# Nanobody designs against a Caulobacteraceae polyhydroxyalkanoic acid system protein

The target was a polyhydroxyalkanoic acid system protein from Caulobacteraceae, or possibly one domain of it.

Target sequence: MSKPITITIPHKLGAAEARRRIESGFAQLASQIPGGSADQVQQTWNGDTLTFSAVAMGQTISGTLDVLGDLVKLDIVLPGMLGMIAGKIRDQLQKRGQLLLENK

Starting nanobody, with each chain numbered sequentially: EVQLVESGGGVVQPGGSLRLSCAASGFTFDDYFDFWYRQAAGIERELIASITDDGDTYYVDSVKGRFTISRDNSENTMYLQMNSLRAEDTGLYYCARLEIDENEQTPGFGFVKVYWGQGTLVTVSS

The two are predicted to dock like this:
């Protein structure tokens, strides 16, 4: 029915800076939810762990993002119908996460 | 301009058949996935069938075995063959297309684009 995706992105920023970039990037994500509405996005930080849910194309997407000093771990659960493209979604998220967390 | 236009809706008796079409124009990407949704009065739009660019299909249980999604890339048209129709199949049927732009580098979900048609009405009445 649903397909989990786990993405681990190493970084050298330290947790505070990595979290700052993720908070900025997530604000941008909320405005760009494909097939969805920004008011259907839920997000809660508990320490350095983000728990989120959103509706895209009428399907609920949920997950967590853990920010550590040397890596970020993203766990997303895609509904079964979106799970058909989980591999392509994972690859794009890995690429974009690496770009976001590069030390420039 | 990107456009999806549904057609083929109508009134049919229970047990009957209809074939819906979704004509697509203005698309330029190879990585796309097509969907049929339906919406009954007072209910949120529900996904009922999908097809990948490789031709893999998915159906919700309520239509499995009765509905068939297909695509004719030479006509840039997706279809939904609906057989053994029931009163609960009545609703507004929408096609949708999800495209993945692997070259898009902006942050966020800009690499995923979703397009919706305007819907075609199917009424199953005895």
């Amino acid at each position: 029915m649903s397909k989990p995706i786990t993405i681990t992105i190493p970084h050298k920023l330290g947790a505070a800076e990595a979290r700052r970039r993720i908070e900025s990037g997530f604000a941008q994500l909320a405005s760009q939810i494909p097939g969805g509405s920004a008011d259907q996005v839920q997000q809660t930080w508990n320490g350095d762990t983000l728990t989120f849910s959103a509706v895209a194309m009428g399907q609920t997407i949920s997950g967590t993002l853990d920010v550590l000093g040397d890596l970020v771990k993203l766990d997303i659960v895609l509904p079964g119908m979106l799970g058909m493209i989980a591999g392509k979604i994972r690859d794009q998220l890995q690429k974009r996460g690496q770009l976001l967390l590069e030390n420039k | 301009e990107v456009q999806l236009v549904e057609s083929g809706g109508g009134v049919v008796q229970p047990g009957g058949s209809l074939r819906l079409s979704c004509a697509a124009s203005g698309f330029t990407f190879d990585d796309y996935f097509d969907f049929w949704y339906r919406q009954a009065a007072g209910i949120e739009r529900e996904l009922i069938a999908s097809i990948t660019d490789d031709g893999d299909t998915y159906y919700v249980d309520s239509v499995k075995g009765r509905f068939t999604i297909s695509r004719d890339n030479s006509e840039n048209t997706m279809y939904l063959q609906m057989n053994s129709l029931r009163a609960e199949d009545t609703g507004l049927y929408y096609c949708a297309r999800l495209e993945i732009d692997e070259n898009e580098q902006t942050p966020g979900f800009g690499f995923v684009k979703v397009y919706w048609g305007q819907g075609t009405l199917v009424t199953v009445s005895s």

All structures and binding outcomes here were predicted by computation, and none was measured in an experiment.

## CDR3 beside the target's helices

The first design carried F109D in CDR3 and was predicted to be tolerated, with no clear gain or loss. The phenylalanine had rested against the target's L29, P34 and L93, whereas the aspartate only grazed its Q32 and R96. Elsewhere, binder V60 gained contact with target M81. Giving up so much hydrophobic packing would usually be costly, and the contacts did not explain the even result. The starting nanobody remained the parent, the best design so far and the basis for the next.

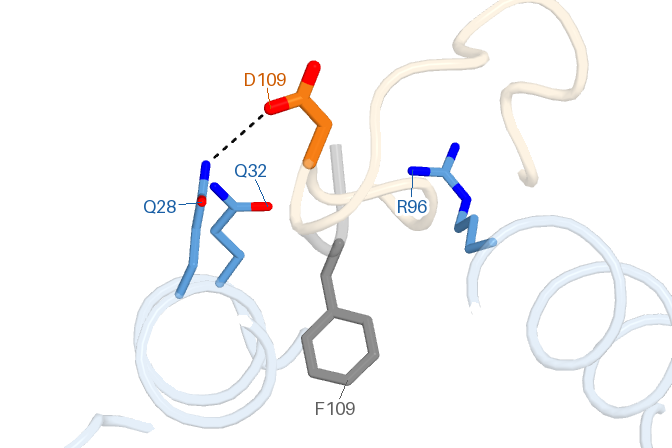
F109D near target Q28, Q32 and R96, with the old binder laid onto the new pose, the old side chain gray, the new one orange and target residues blue. Dashes in these pictures mark polar contacts in a single prediction; the text follows the consensus of the predictions, so the two can differ.

## CDR2 and target M84

T52S, in CDR2, was predicted to stabilize the complex and was carried forward. Threonine and serine both lay against target M84, but after the edit the binder's F33 and S50 also reached that methionine, and its V60 met target M81. Removing a methyl group may have let the surrounding surface settle closer to the target helix.

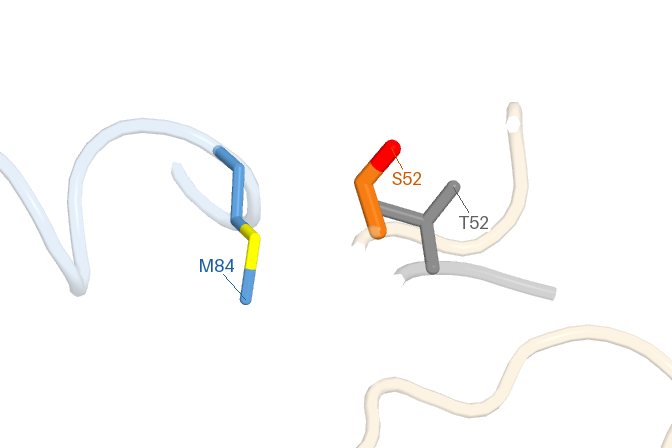
T52S beside target M84.

At the same position, S52W was expected to hurt, so the parent kept serine. Tryptophan touched target I85 as well as M84, and binder L98 also gained contact with I85, but binder F33 and S50 lost M84. Together with the threonine result, this suggested that a small residue here left its neighbours room to pack.

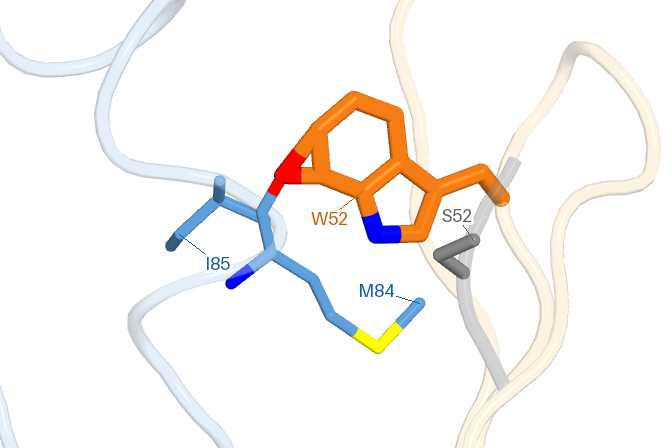
S52W with target M84 and I85.

## CDR3 along the helix bearing target K88

The CDR3 pair E102T/V112L was superior by the score and became the parent. Leucine kept valine's contact with target P34 and extended to I89, while threonine only skimmed target Q92, where glutamate had packed. A backbone hydrogen bond to target R96 passed from binder E104 to D101, and E104 formed a salt bridge with target K95. The longer leucine plausibly filled hydrophobic space, although neither edit was tested alone.

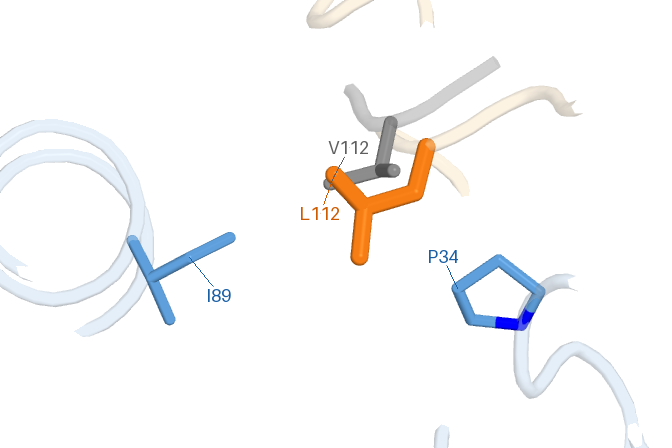
V112L with target P34 and I89.

I100E/G108Y, also in CDR3, was predicted to destabilize the complex and was dropped. Isoleucine had leaned on target K88, but glutamate found no lasting partner, and binder D53 lost its salt bridge to that lysine. Tyrosine lacked glycine's backbone hydrogen bond to target R96. Either edit could have been responsible, but placing an acid near a lysine evidently did not guarantee a salt bridge.

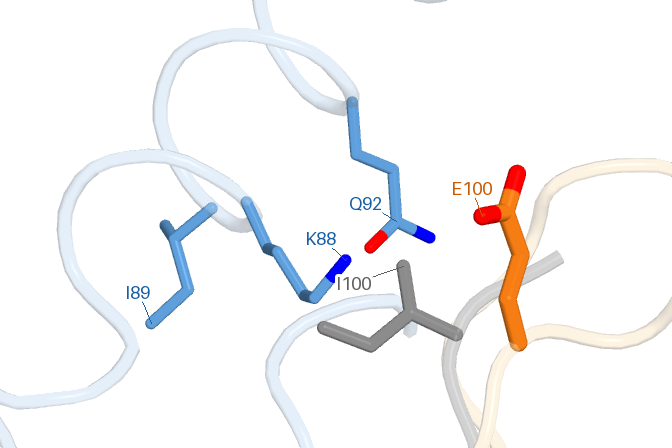
I100E with target K88, I89 and Q92.

## CDR2 and CDR1 around target M81

Y58E, in CDR2, was predicted to be advantageous and joined the parent. Tyrosine had covered target G80 and M81, while glutamate touched only M81. Binder S50 gained a hydrogen bond to the backbone of that methionine, although binder E104 lost its salt bridge to target K95. Replacing the bulky ring with a flexible side chain may have let CDR2 fit more closely.

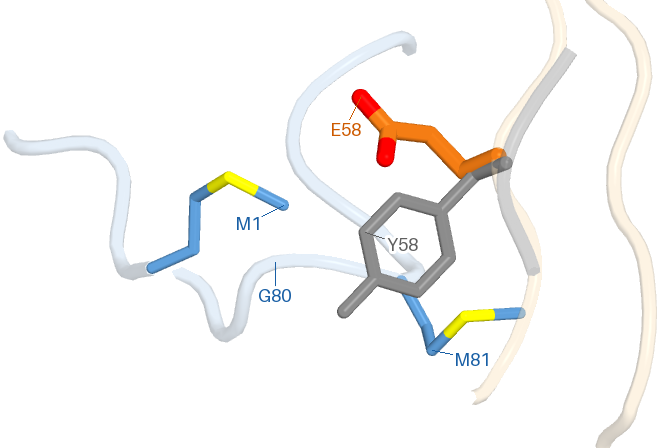
Y58E with target M1, G80 and M81.

The CDR1 edit D34T was predicted to be severely damaging and was not kept. Neither side chain made a persistent contact with the target. Even so, binder D31 lost its salt bridge to target K88, binder F35 left target L82, and binder S50 lost its hydrogen bond. The aspartate may have acted indirectly, by supporting the shape of CDR1.

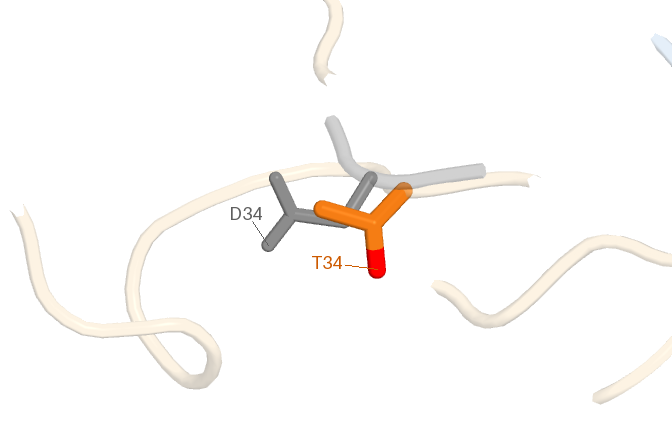
D34T, with no target residue close enough to be drawn.

## The edges of CDR3 and CDR2

E104T, in CDR3, was about level by the score, leaving the parent unchanged. Glutamate had only brushed target R96 and L99, and threonine settled against target K95. With its earlier salt bridge already gone, the glutamate's charge seemed dispensable.

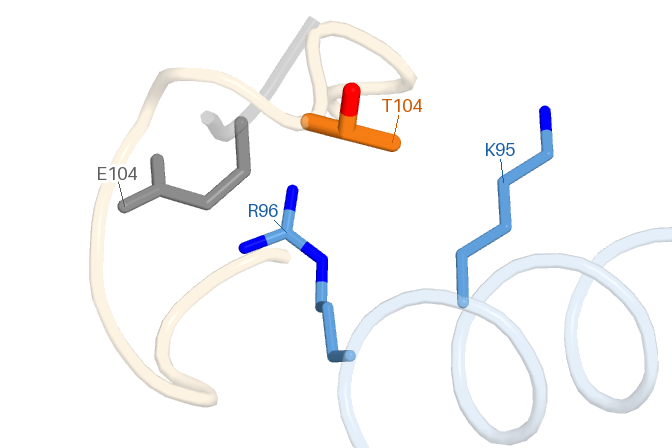
E104T near target K95 and R96.

In CDR2, D56Y was inferior by the score and was set aside. Both residues made only glancing contact with target M84. The losses appeared in CDR3, where L98 parted from target P34, and F109 lost its backbone hydrogen bond to target Q28 and its packing against R96. The local contacts did not explain these distant changes.

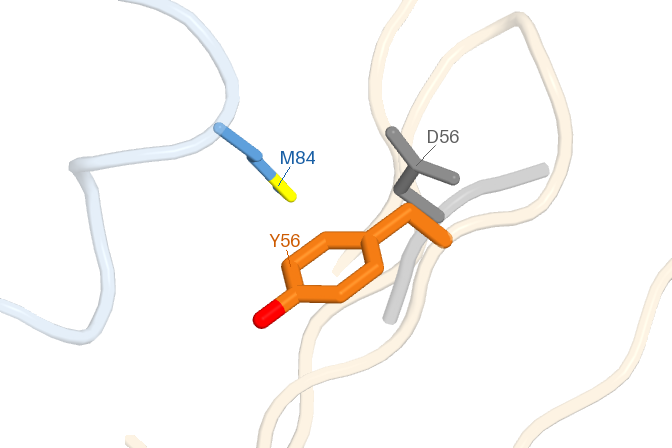
D56Y beside target M84.

## CDR1 at target M57 and CDR3 at target R96

F35V/T102D, spanning CDR1 and CDR3, was predicted to destabilize the complex greatly, and the parent stood. Phenylalanine had bridged target M57 and L82, but valine reached only M57, and binder S50 and S52 both came away from target M84. At binder position 102, packing against target Q92 faded to a light touch. Valine may have left a gap among hydrophobic residues, though the pairing obscured each edit's share.

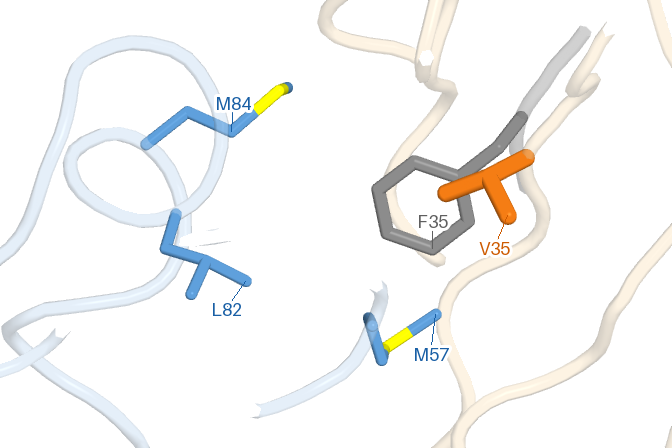
F35V with target M57, L82 and M84.

G108S, in CDR3, was expected to make little difference and was not adopted. Serine preserved glycine's backbone hydrogen bond to target R96. Because that bond used the main chain, a small side chain could apparently be added without benefit or harm.

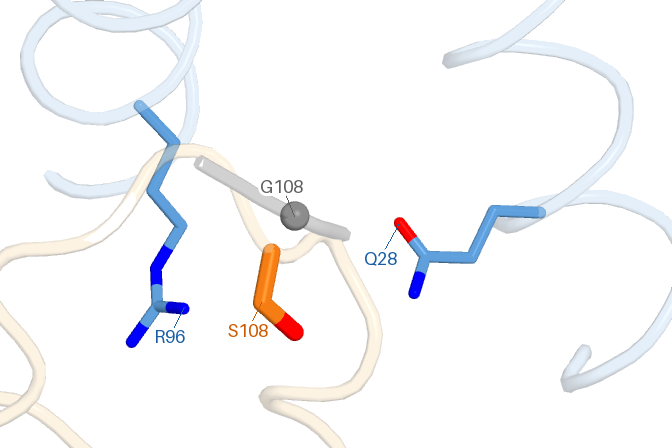
G108S near target Q28 and R96.

The next design, T102D/E104D in CDR3, was expected to hurt and was discarded. Binder D102 exchanged threonine's packing on target Q92 for a backbone hydrogen bond and formed a salt bridge with target K88. Binder D104 gained a backbone hydrogen bond to target R96 as binder D101 lost its own. Binder L98 left target P34, and F109 traded target G25 for Q32 and I33. The new polar contacts seemed not to repay this rearrangement.

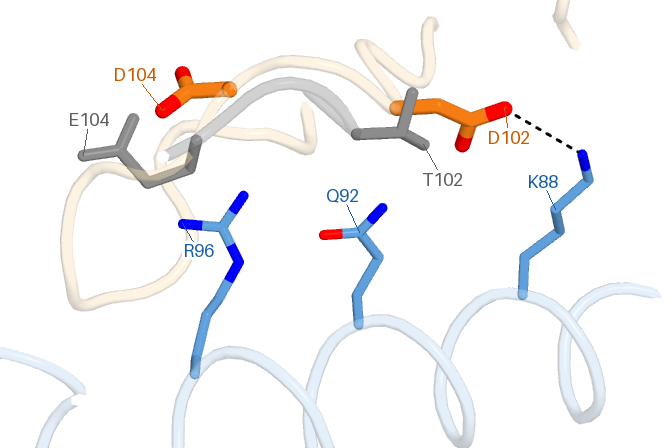
T102D/E104D with target K88, Q92 and R96.

F35Y/D56N, in CDR1 and CDR2, was far inferior by the score, and neither edit was retained. Tyrosine held target M57 but lost L82, while asparagine grazed target M84 just as aspartate had. Binder S50 and V60 both lost their contacts with target M81. A hydroxyl may have fitted poorly in these nonpolar surroundings, although D56N could also have contributed.

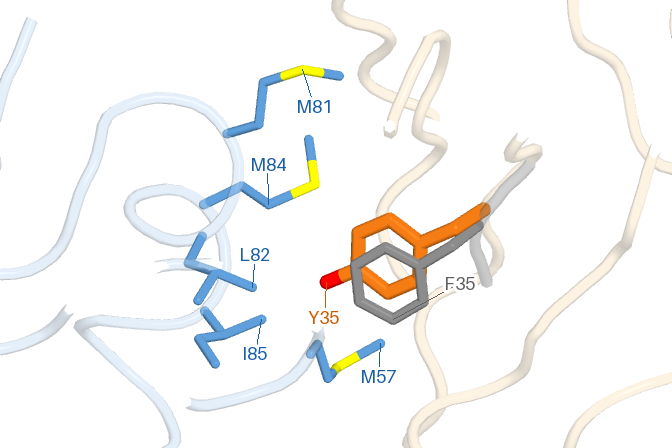
F35Y among target M57, M81, L82, M84 and I85.

E104P was predicted to be tolerated but brought no advantage, so the parent stayed. Proline made no regular contact, where glutamate had lightly touched target R96 and L99. As with threonine, there seemed to be little to lose by removing this glutamate.

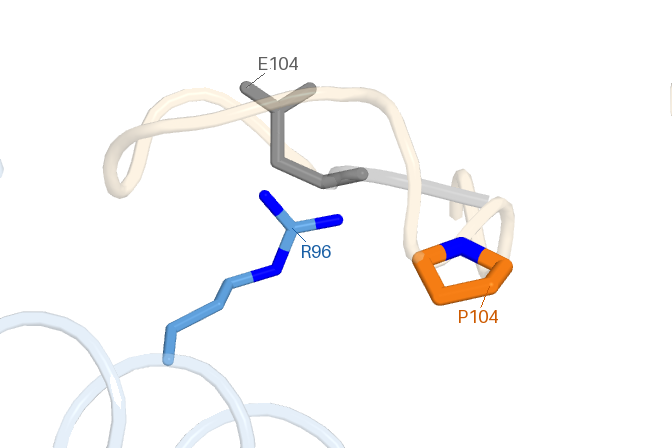
E104P near target R96.

F35D/I100V was expected to hurt badly and went no further. Aspartate lost target L82 and scarcely reached M57, while valine lay against target Q92 instead of K88. Binder F33 lost target M84, and binder S50 and V60 lost M81. Burying a charge among hydrophobic residues is generally costly. Every replacement of F35 had come with a second edit, but their shared outcome pointed to a preference for phenylalanine.

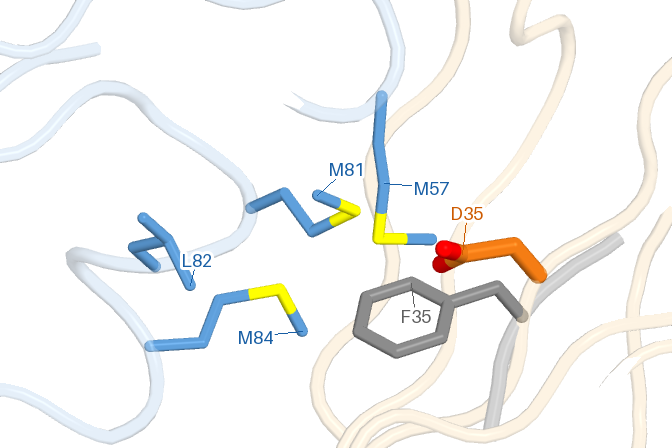
F35D with target M57, M81, L82 and M84.

## The CDR3 aromatics and their neighbours

F109Y was predicted to destabilize the complex, and phenylalanine was retained. Tyrosine still lay against target G25, L29, L93 and R96 and added a hydrogen bond to the backbone of G97. However, it lost target L100 and the backbone hydrogen bond to Q28. That exchange may have been unfavorable, but aspartate had been tolerated here in an earlier parent, so lost packing was at best a partial explanation.

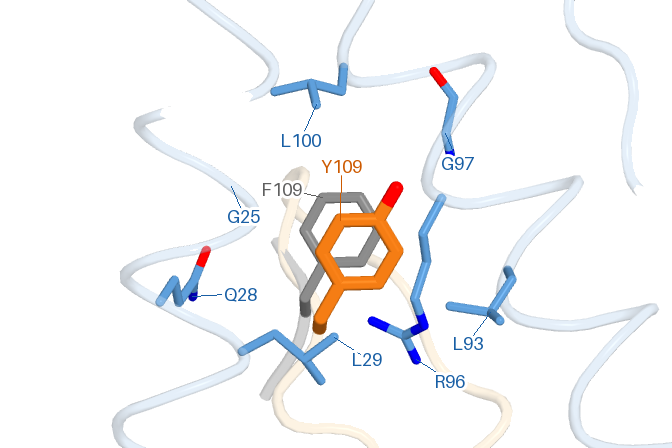
F109Y among target G25, Q28, L29, L93, R96, G97 and L100.

P107L/F111D was predicted to be highly damaging and was rejected. Neither proline nor leucine at binder position 107 engaged the target consistently. Binder F111 had nestled against target Q92, L93 and R96, whereas aspartate formed salt bridges with K95 and R96. The nanobody shifted on the target, and its D31, F35 and S50 each lost a contact. Charge pairing probably could not replace the ring's packing, though removing the proline might also have altered the loop.

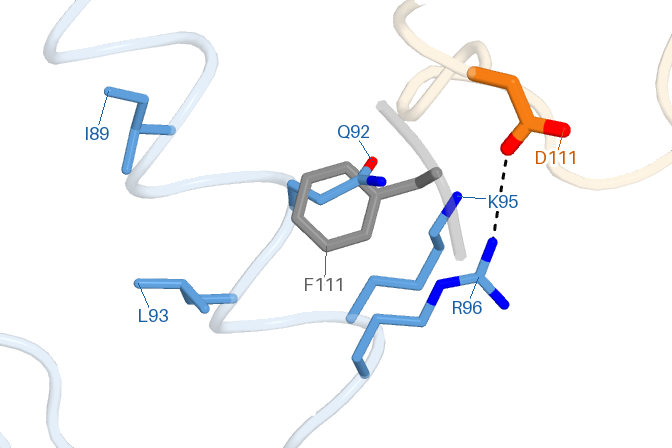
F111D with target I89, Q92, L93, K95 and R96.

E104D alone was inferior by the score and did not replace the parent. Where glutamate had merely grazed target R96, aspartate formed a backbone hydrogen bond, and binder D101 lost its bond to that arginine. Binder L98 and F109 changed contacts just as in T102D/E104D, so E104D was sufficient for that rearrangement. Since threonine and proline were tolerated, the cost probably came from aspartate reshaping the loop.

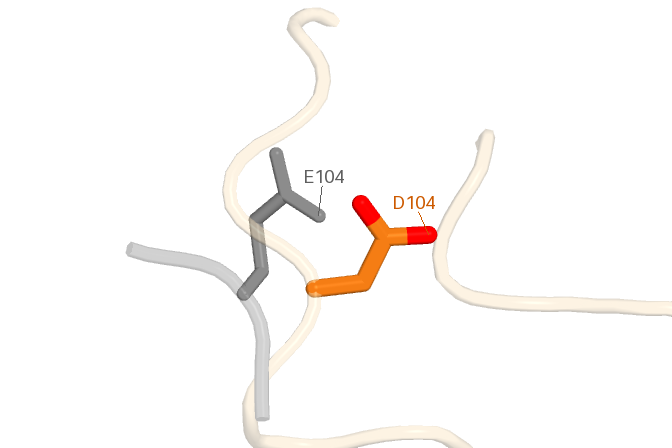
E104D, with the old binder laid onto the new pose and no target residue close enough to be drawn.

## The whole interface

The best design overall carried T52S/Y58E/E102T/V112L. It was far superior to the start by the score, and its interface was predicted with moderate confidence.

Final sequence: EVQLVESGGGVVQPGGSLRLSCAASGFTFDDYFDFWYRQAAGIERELIASISDDGDTEYVDSVKGRFTISRDNSENTMYLQMNSLRAEDTGLYYCARLEIDTNEQTPGFGFLKVYWGQGTLVTVSS

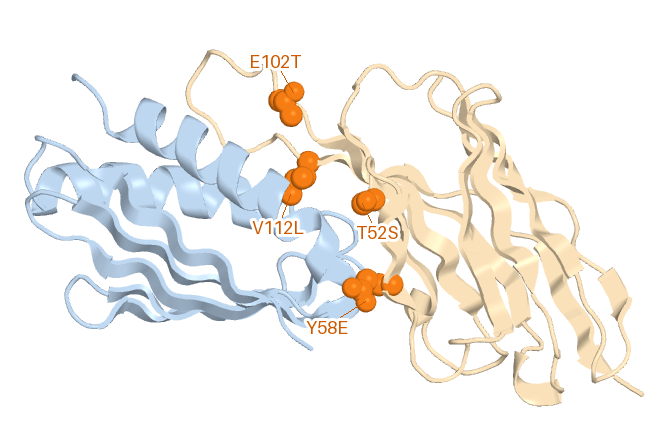
The final complex, with the target pale blue, the binder pale orange and side chains that differ from the start shown as orange spheres.

The predictions favored a binder that covered the target's methionine-rich surface closely. Binder F35 spanned target M57 and L82, binder Y37 hydrogen-bonded to the backbone of M57, and binder F33 lay against target M84, I85 and K88. In CDR2, a small serine at 52 and glutamate in place of tyrosine at 58 were preferred, with S50 bonded to the backbone of target M81. The binder's acids D31 and D53 paired with target K88, and its D34 appeared to matter without touching the target.

In CDR3, the favored design placed hydrophobic side chains at L98, I100, F109, F111, L112 and V114, and held target R96 through backbone hydrogen bonds from D101 and G108. Binder position 104 accepted threonine or proline, and 108 accepted serine. The predictions argued against tryptophan at 52, threonine at 34, tyrosine at 56 or 109, and aspartate at 104. On the evidence of paired edits, they also strongly disfavored replacing F35 or trading the packing of F111 for salt bridges.